# Nanobody design against COX assembly mitochondrial protein

Target, COX assembly mitochondrial protein from Ectocarpus: MATLKDGGRNDRLSWSKRAEHRLREELKEIALKRCDDSVAKFAACAREKGMLVVFSCREQNALMNSCLNQHTNEESFDRYKFEREIELHRETQAAKSPSG

Starting nanobody, numbered sequentially along the chain: QVQLVESGGGLVQAGDSLRLSCAASGRTFSIVIMAWFRQAPGKEREFVAAILWGSGSTYYADSVRGRFTISKDNAKNTVNLRMNSLKSEDTAIYYCAALVKDYDYDSEEDDDYDYWGQGTQVTVSS

Modelled complex:
Amino acid sequence: MATLKDGGRNDRLSWSKRAEHRLREELKEIALKRCDDSVAKFAACAREKGMLVVFSCREQNALMNSCLNQHTNEESFDRYKFEREIELHRETQAAKSPSG
Amino acid sequence: QVQLVESGGGLVQAGDSLRLSCAASGRTFSIVIMAWFRQAPGKEREFVAAILWGSGSTYYADSVRGRFTISKDNAKNTVNLRMNSLKSEDTAIYYCAALVKDYDYDSEEDDDYDYWGQGTQVTVSS
């Protein structure tokens, strides 16, 4: 469960370790979808070589990992956490709003 | 760290159907691809089918296209291989394999690992 914490100036949300693990899992799923083309190219190489072995498809593996790392690195994770803070804040505000 | 457990192998007649299952456990959110490979006596291990964990797109060896179907169950982290119209040349040990991108901060993280099950025997008698 995410909680607000006075850690940075205007970025005060502090995520529990359990919540961070869930957010990393969510980000991984997003990254897999964004990198599907490079994953597909690795799968095609593995199909042709008859092995699911990194050593046999090094170039395809390197391209796949580059894409996945680009979308799952700490900068991407920090950005994702911030986006989820905004969404959580918006949901909290909506729940308290008198609606017409 | 991913563990793979295959099940469903056995002895069947040519023309029969058989369903293999592979259950993944551990840090399964790190799975990128799951696949089936097989190895017949005296032959090299060969690719059978793969499924991309993100999109669900599937790939097949030419020798099994149209007869075998790979599918996944996201809720159970399970991959299935439905094998129809089995032939004697399908006789082999079938291995479940996973390509995993490890995000474990306590290890040498960012390394990819290919994990393999112990294999399950499929024997097709004519």
């Amino acid at each position: 469960m995410a909680t607000l914490k006075d850690g940075g100036r205007n970025d005060r949300l502090s995520w529990s370790k359990r919540a961070e693990h869930r957010l990393r899992e969510e980000l991984k799923e997003i990254a897999l979808k964004r990198c599907d083309d490079s994953v597909a190219k690795f799968a095609a190489c593995a199909r042709e070589k008859g092995m699911l072995v990194v050593f046999s498809c090094r170039e395809q593996n390197a391209l796949m990992n580059s894409c996945l790392n680009q979308h799952t690195n700490e900068e991407s994770f920090d950005r994702y956490k911030f986006e989820r803070e905004i969404e959580l804040h918006r949901e909290t505000q909506a729940a308290k709003s008198p609606s017409g | 760290q991913v563990q793979l457990v295959e099940s469903g192998g056995g002895l069947v007649q040519a023309g029969d159907s058989l369903r293999l299952s592979c259950a993944a456990s551990g840090r399964t959110f790190s799975i990128v691809i799951m696949a089936w490979f097989r190895q017949a006596p005296g032959k090299e291990r060969e690719f059978v089918a793969a499924i991309l964990w993100g999109s669900g797109s599937t790939y097949y060896a030419d020798s099994v296209r149209g007869r075998f179907t790979i599918s996944k169950d996201n809720a159970k982290n399970t991959v299935n291989l439905r094998m129809n119209s089995l032939k004697s040349e399908d006789t082999a040990i079938y291995y479940c394999a996973a390509l995993v991108k490890d995000y474990d901060y306590d290890s040498e993280e960012d390394d990819d690992y290919d994990y393999w099950g112990q294999g399950t025997q499929v024997t097709v008698s004519s």

All structures and outcomes here are computed predictions, and none is an experimental measurement.

## 1. Ile31Glu

Problem: How does Ile31Glu, in the binder's CDR1, compare with the starting design, our first incumbent?

Solution: It comes out behind in the prediction. Ile31 only grazes target Leu32, and the mutant has no reliable pose. A charge may be unwelcome beside that leucine, so isoleucine stays.

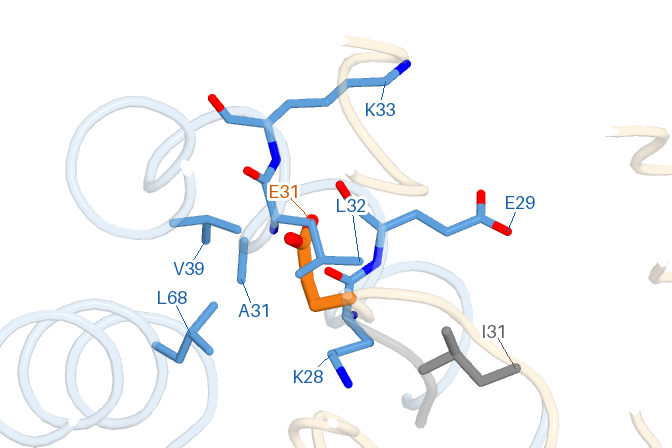
Ile31Glu laid onto the earlier pose, with the old side chain gray, the new one orange and target residues, including Leu32, blue. Each close-up shows one of several predicted models, with close polar atoms joined by dashes; the description keeps to bonds found in a majority of the models.

## 2. Gly54Leu

Problem: What does Gly54Leu do in CDR2?

Solution: The prediction puts it behind, and glycine stays. Binder Gly54 brushes target Leu32 and Lys33, whereas the mutant cannot be placed with confidence. The loop may need glycine's small size or its backbone freedom.

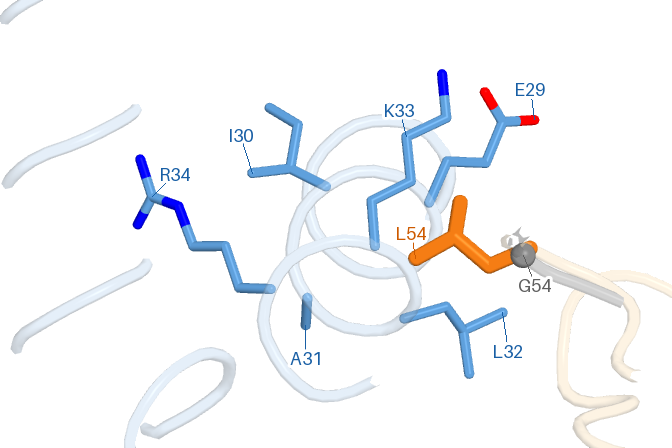
Gly54Leu laid onto the earlier pose, near target Leu32 and Lys33.

## 3. Val32Gln

Problem: How does CDR1 respond to Val32Gln?

Solution: This mutant comes out behind in the prediction. Binder Val32 rests against target Leu32 and Val39, but with glutamine the pose is uncertain. A longer, polar side chain probably suits that greasy patch poorly. Valine is kept.

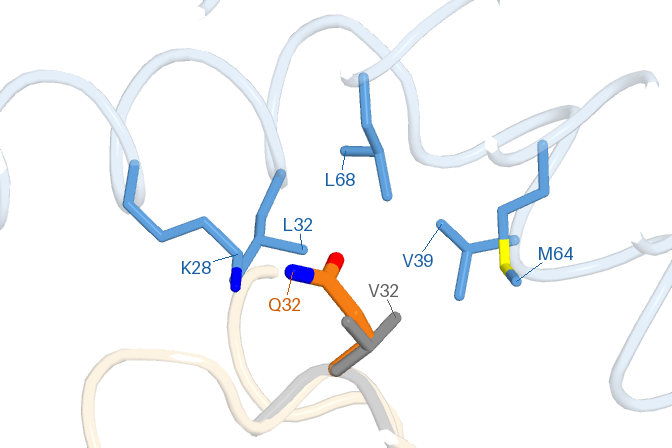
Val32Gln laid onto the earlier pose, near target Leu32 and Val39.

## 4. Ile33Leu

Problem: Does exchanging isomers in CDR1, Ile33Leu, matter?

Solution: Yes, it comes out ahead in the prediction and becomes the incumbent. Isoleucine lies against target Val39, Phe42 and Ala43. Leucine keeps the last two and trades Val39 for target Leu52. Its different branching may fit this hydrophobic surface better in this background.

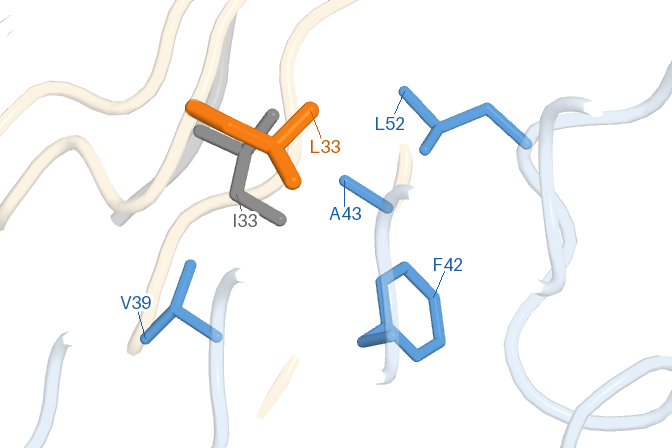
Ile33Leu with target Val39, Phe42, Ala43 and Leu52.

## 5. Gly54Ile, Tyr103Phe, Tyr105Asp

Problem: What happens when Gly54Ile in CDR2 joins Tyr103Phe and Tyr105Asp in CDR3?

Solution: The mutant lands far behind in the prediction, with no dependable pose, and is dropped. In the incumbent, Tyr103 leans on target Lys28 and Thr72, while Tyr105 has no lasting contact. Filling position 54 is a suspect, given Gly54Leu, but the three changes cannot be separated.

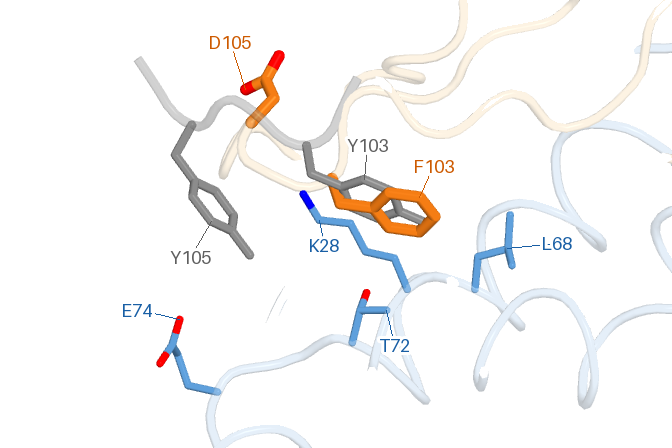
Tyr103Phe and Tyr105Asp with target Lys28, Leu68, Thr72 and Glu74.

## 6. Gly54Arg

Problem: How does a long, charged side chain fare in CDR2, with Gly54Arg?

Solution: It comes out far behind in the prediction. Glycine's light contact with target Leu32 and Lys33 gives way to an unsettled pose. Repulsion from Lys33 could contribute, but neutral leucine also fell behind, which suggests a problem of space or loop shape.

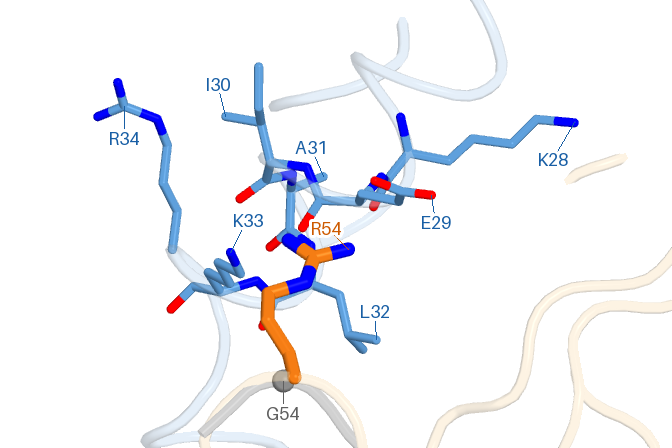
Gly54Arg laid onto the earlier pose, near target Leu32 and Lys33.

## 7. Leu52Ile

Problem: What comes of the isomer exchange Leu52Ile in CDR2?

Solution: The prediction leaves it far behind. Binder Leu52 sits on target Val39 and Ala40, and the mutant has no trustworthy placement. Isoleucine is similarly hydrophobic but branches nearer the backbone, so shape is the likely issue. Leucine stays.

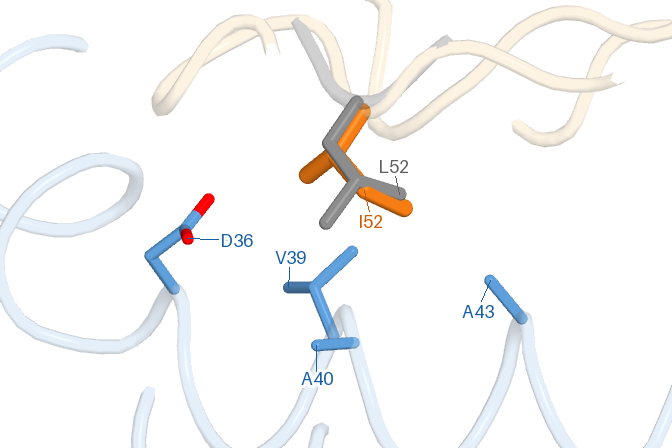
Leu52Ile laid onto the earlier pose, near target Val39 and Ala40.

## 8. Ser55Asp

Problem: What does Ser55Asp do in CDR2?

Solution: It falls far behind in the prediction and is discarded. Binder Ser55 lies against target Asp36 and hydrogen-bonds to it, while the mutant's pose is unresolved. Aspartate would replace a hydroxyl donor with a negative charge facing another, a plausible cause.

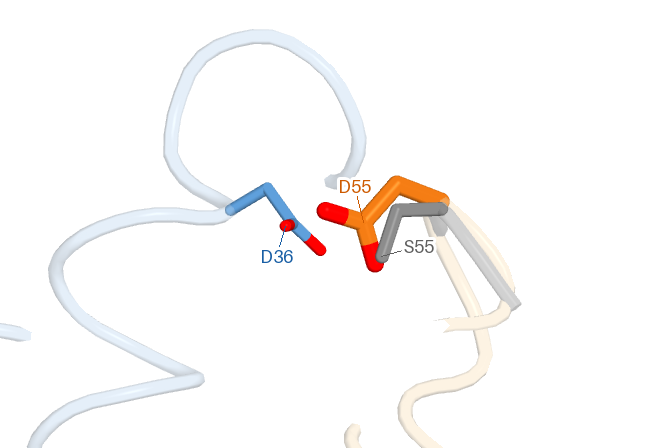
Ser55Asp laid onto the earlier pose, beside target Asp36.

## 9. Leu33Pro

Problem: How does Leu33Pro in CDR1 compare with the incumbent?

Solution: Proline comes out far behind in the prediction. Leucine covers target Phe42, Ala43 and Leu52, but no convincing pose emerges with proline. Its ring has less reach and removes a backbone NH, which may disturb both the packing and the local fold.

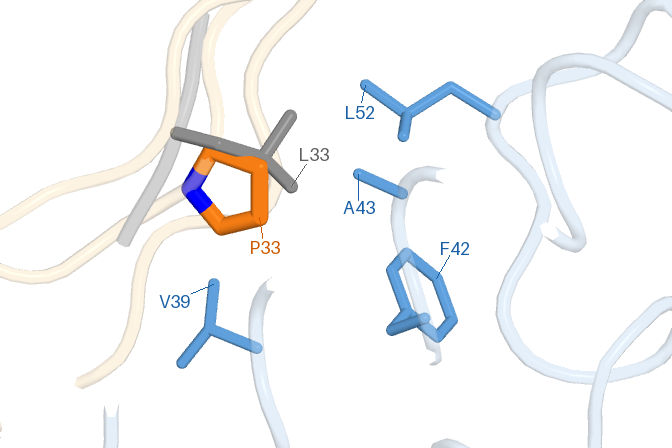
Leu33Pro laid onto the earlier pose, near target Phe42, Ala43 and Leu52.

## 10. Gly54Tyr

Problem: What about an aromatic ring in CDR2, Gly54Tyr?

Solution: This mutant ends far behind in the prediction, with no secure pose. Aliphatic, charged and aromatic replacements have now all lost to the glycine beside target Leu32 and Lys33. All are bulky, so crowding or backbone strain is a reasonable inference. Gly54 remains.

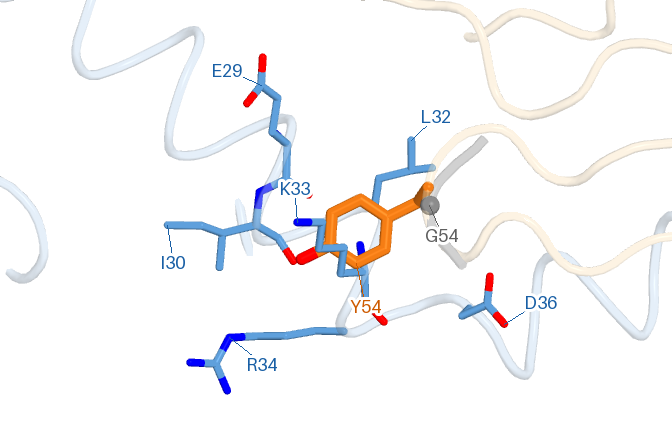
Gly54Tyr laid onto the earlier pose, near target Leu32 and Lys33.

## 11. Ala97Ile, Ala98Lys, Tyr103Asp

Problem: How do Ala97Ile, Ala98Lys and Tyr103Asp fare together in CDR3?

Solution: They come out behind in the prediction and are not kept. Both alanines skim target Leu52, and Tyr103 meets target Lys28 and Thr72. The mutant's placement is uncertain. Crowding at the loop's base or loss of the ring could be responsible, but neither is isolated.

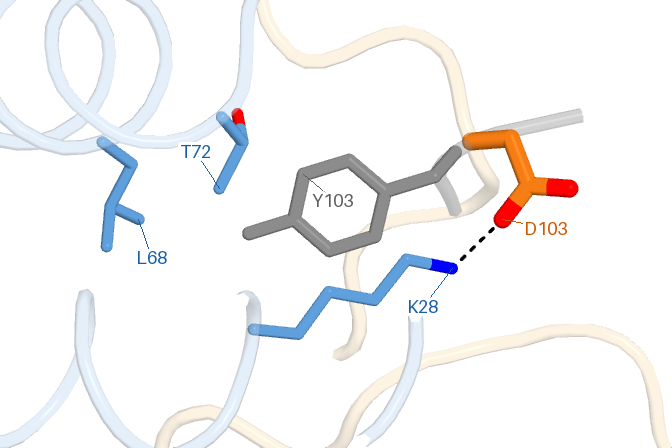
Tyr103Asp with target Lys28, Leu68 and Thr72.

## 12. Thr28His, Leu33Ile, Ala97Val

Problem: What follows from Thr28His and Leu33Ile in CDR1, with Ala97Val in CDR3?

Solution: The trio comes out ahead in the prediction and forms the new incumbent. Binder Ile33 regains target Val39, keeps Phe42 and Ala43, and lets go of Leu52. Thr28 and Ala97 grazed target Glu25 and Leu52 respectively, but their replacements make no steady contact. Elsewhere, binder Trp116 now rests on target Met51.

No single change earns the credit. Since leucine beat isoleucine earlier, the preference at position 33 may depend on context, or the other two changes may outweigh the reversal.

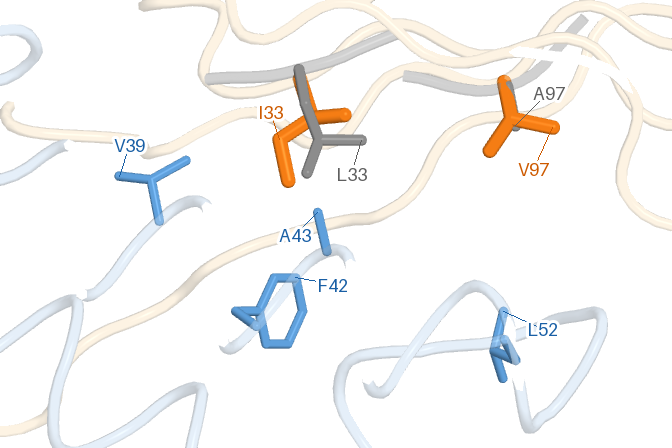
Leu33Ile and Ala97Val with target Val39, Phe42, Ala43 and Leu52.

## 13. Tyr59Asp

Problem: What happens when Tyr59Asp trades a CDR2 ring for an acid?

Solution: The prediction puts it ahead, and it takes over as incumbent. Tyrosine only brushed target Ala40, whereas aspartate lies against target Arg47 and forms a salt bridge with it. Binder Arg65 also comes near Arg47, a like-charge pairing that the acid may soften. Charge complementarity probably explains the gain.

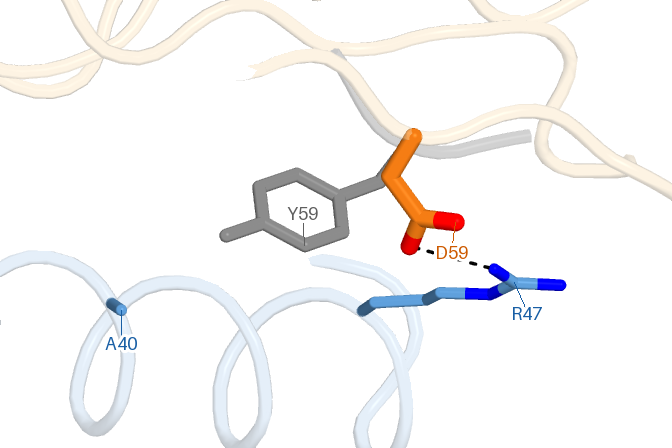
Tyr59Asp with target Ala40 and Arg47.

## 14. Tyr103Trp

Problem: How does a larger ring in CDR3, Tyr103Trp, compare?

Solution: Tryptophan comes out behind in the prediction, so tyrosine stays. Both rings lie against target Lys28, Leu68 and Thr72. The extra bulk reaches no new partner, and the contacts do not explain the loss.

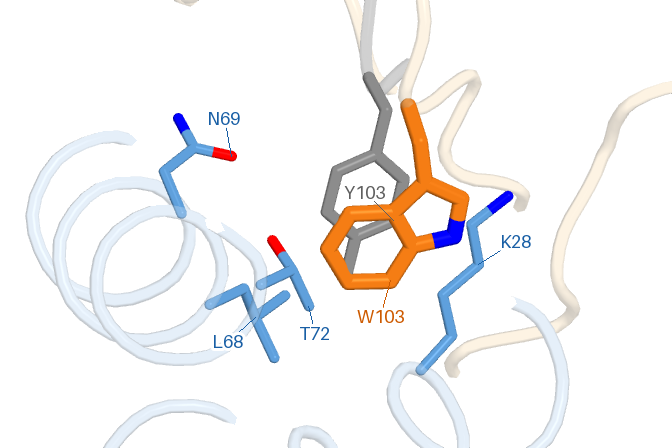
Tyr103Trp with target Lys28, Leu68, Asn69 and Thr72.

## 15. Asp112Ile

Problem: What does Asp112Ile do in CDR3?

Solution: It comes out about level in the prediction, and the incumbent stands. Aspartate hardly reaches target Val54, while isoleucine nestles against Val54, Met64 and Asn65. However, binder Val32 loses target Met64, and binder Ser55 loses its packing against target Asp36. The gains and losses may cancel.

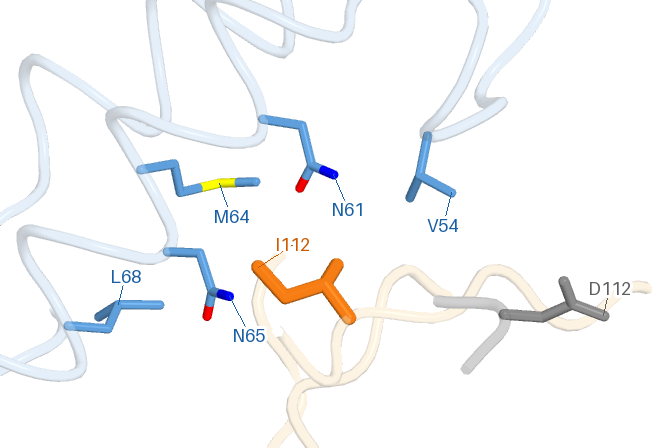
Asp112Ile, with the old binder laid onto the new pose, near target Val54, Met64 and Asn65.

## 16. Tyr113Phe

Problem: Does removing a CDR3 hydroxyl, Tyr113Phe, matter?

Solution: The prediction is roughly a tie, and the change is not adopted. Tyrosine has no persistent contact, and phenylalanine merely skims target Val54. The hydroxyl seems to contribute little.

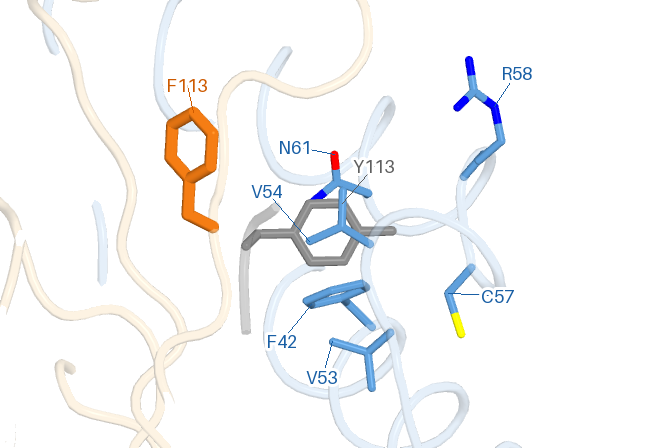
Tyr113Phe with target Phe42, Val53 and Val54.

## 17. Asp112Glu

Problem: What comes of lengthening a CDR3 acid, Asp112Glu?

Solution: It draws about level in the prediction, so aspartate stays. Glutamate hydrogen-bonds to target Asn65, where aspartate only grazed target Val54. The new bond may barely repay the cost of ordering a longer side chain and shedding water.

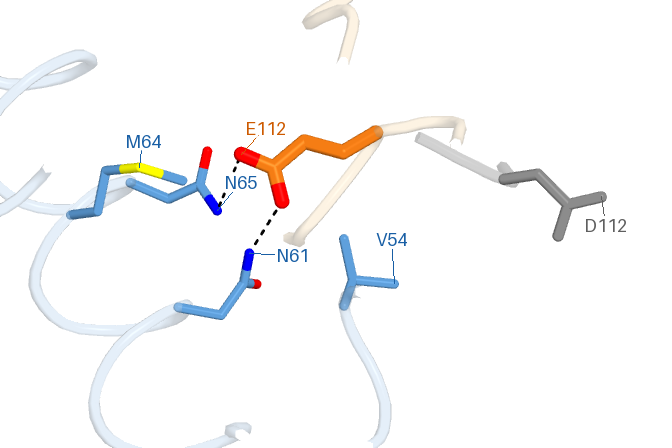
Asp112Glu, with the old binder laid onto the new pose, near target Val54 and Asn65.

## What this target wants

The best design is the incumbent from mutant 13, which differs from the start by Thr28His, Tyr59Asp and Ala97Val. It comes out far ahead of the start in the prediction, with a confidently modelled interface.

Final sequence: QVQLVESGGGLVQAGDSLRLSCAASGRHFSIVIMAWFRQAPGKEREFVAAILWGSGSTDYADSVRGRFTISKDNAKNTVNLRMNSLKSEDTAIYYCVALVKDYDYDSEEDDDYDYWGQGTQVTVSS

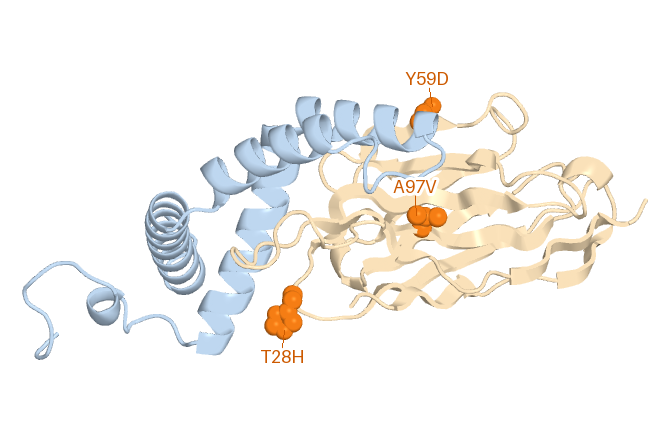
The final complex, with the target pale blue, the binder pale orange and side chains that differ from the start as orange spheres.

The predictions favor a hydrophobic centre of well-fitted aliphatic side chains. Binder Val32 meets target Leu32, Val39 and Met64, and binder Leu52 meets target Val39 and Ala40. Position 33 takes isoleucine or leucine against target Phe42 and Ala43. Binder Leu99 on target Phe42, and framework Phe37 on target Gly50 and Met51, extend this surface, though neither is varied here.

Around that centre, the predictions favor matched polar partners: an acid at binder position 59 for target Arg47, and serine at 55 for target Asp36. In CDR3, tyrosine at 103 is preferred over tryptophan against target Lys28, Leu68 and Thr72, while the untested Lys101 hydrogen-bonds to target Asn69. Binder positions 112 and 113 tolerate the changes tried, but their added contacts bring no predicted gain.

On the binder, the predictions argue against bulk in place of Gly54, an acid at 31 or 55, glutamine at 32, proline at 33 and isoleucine at 52.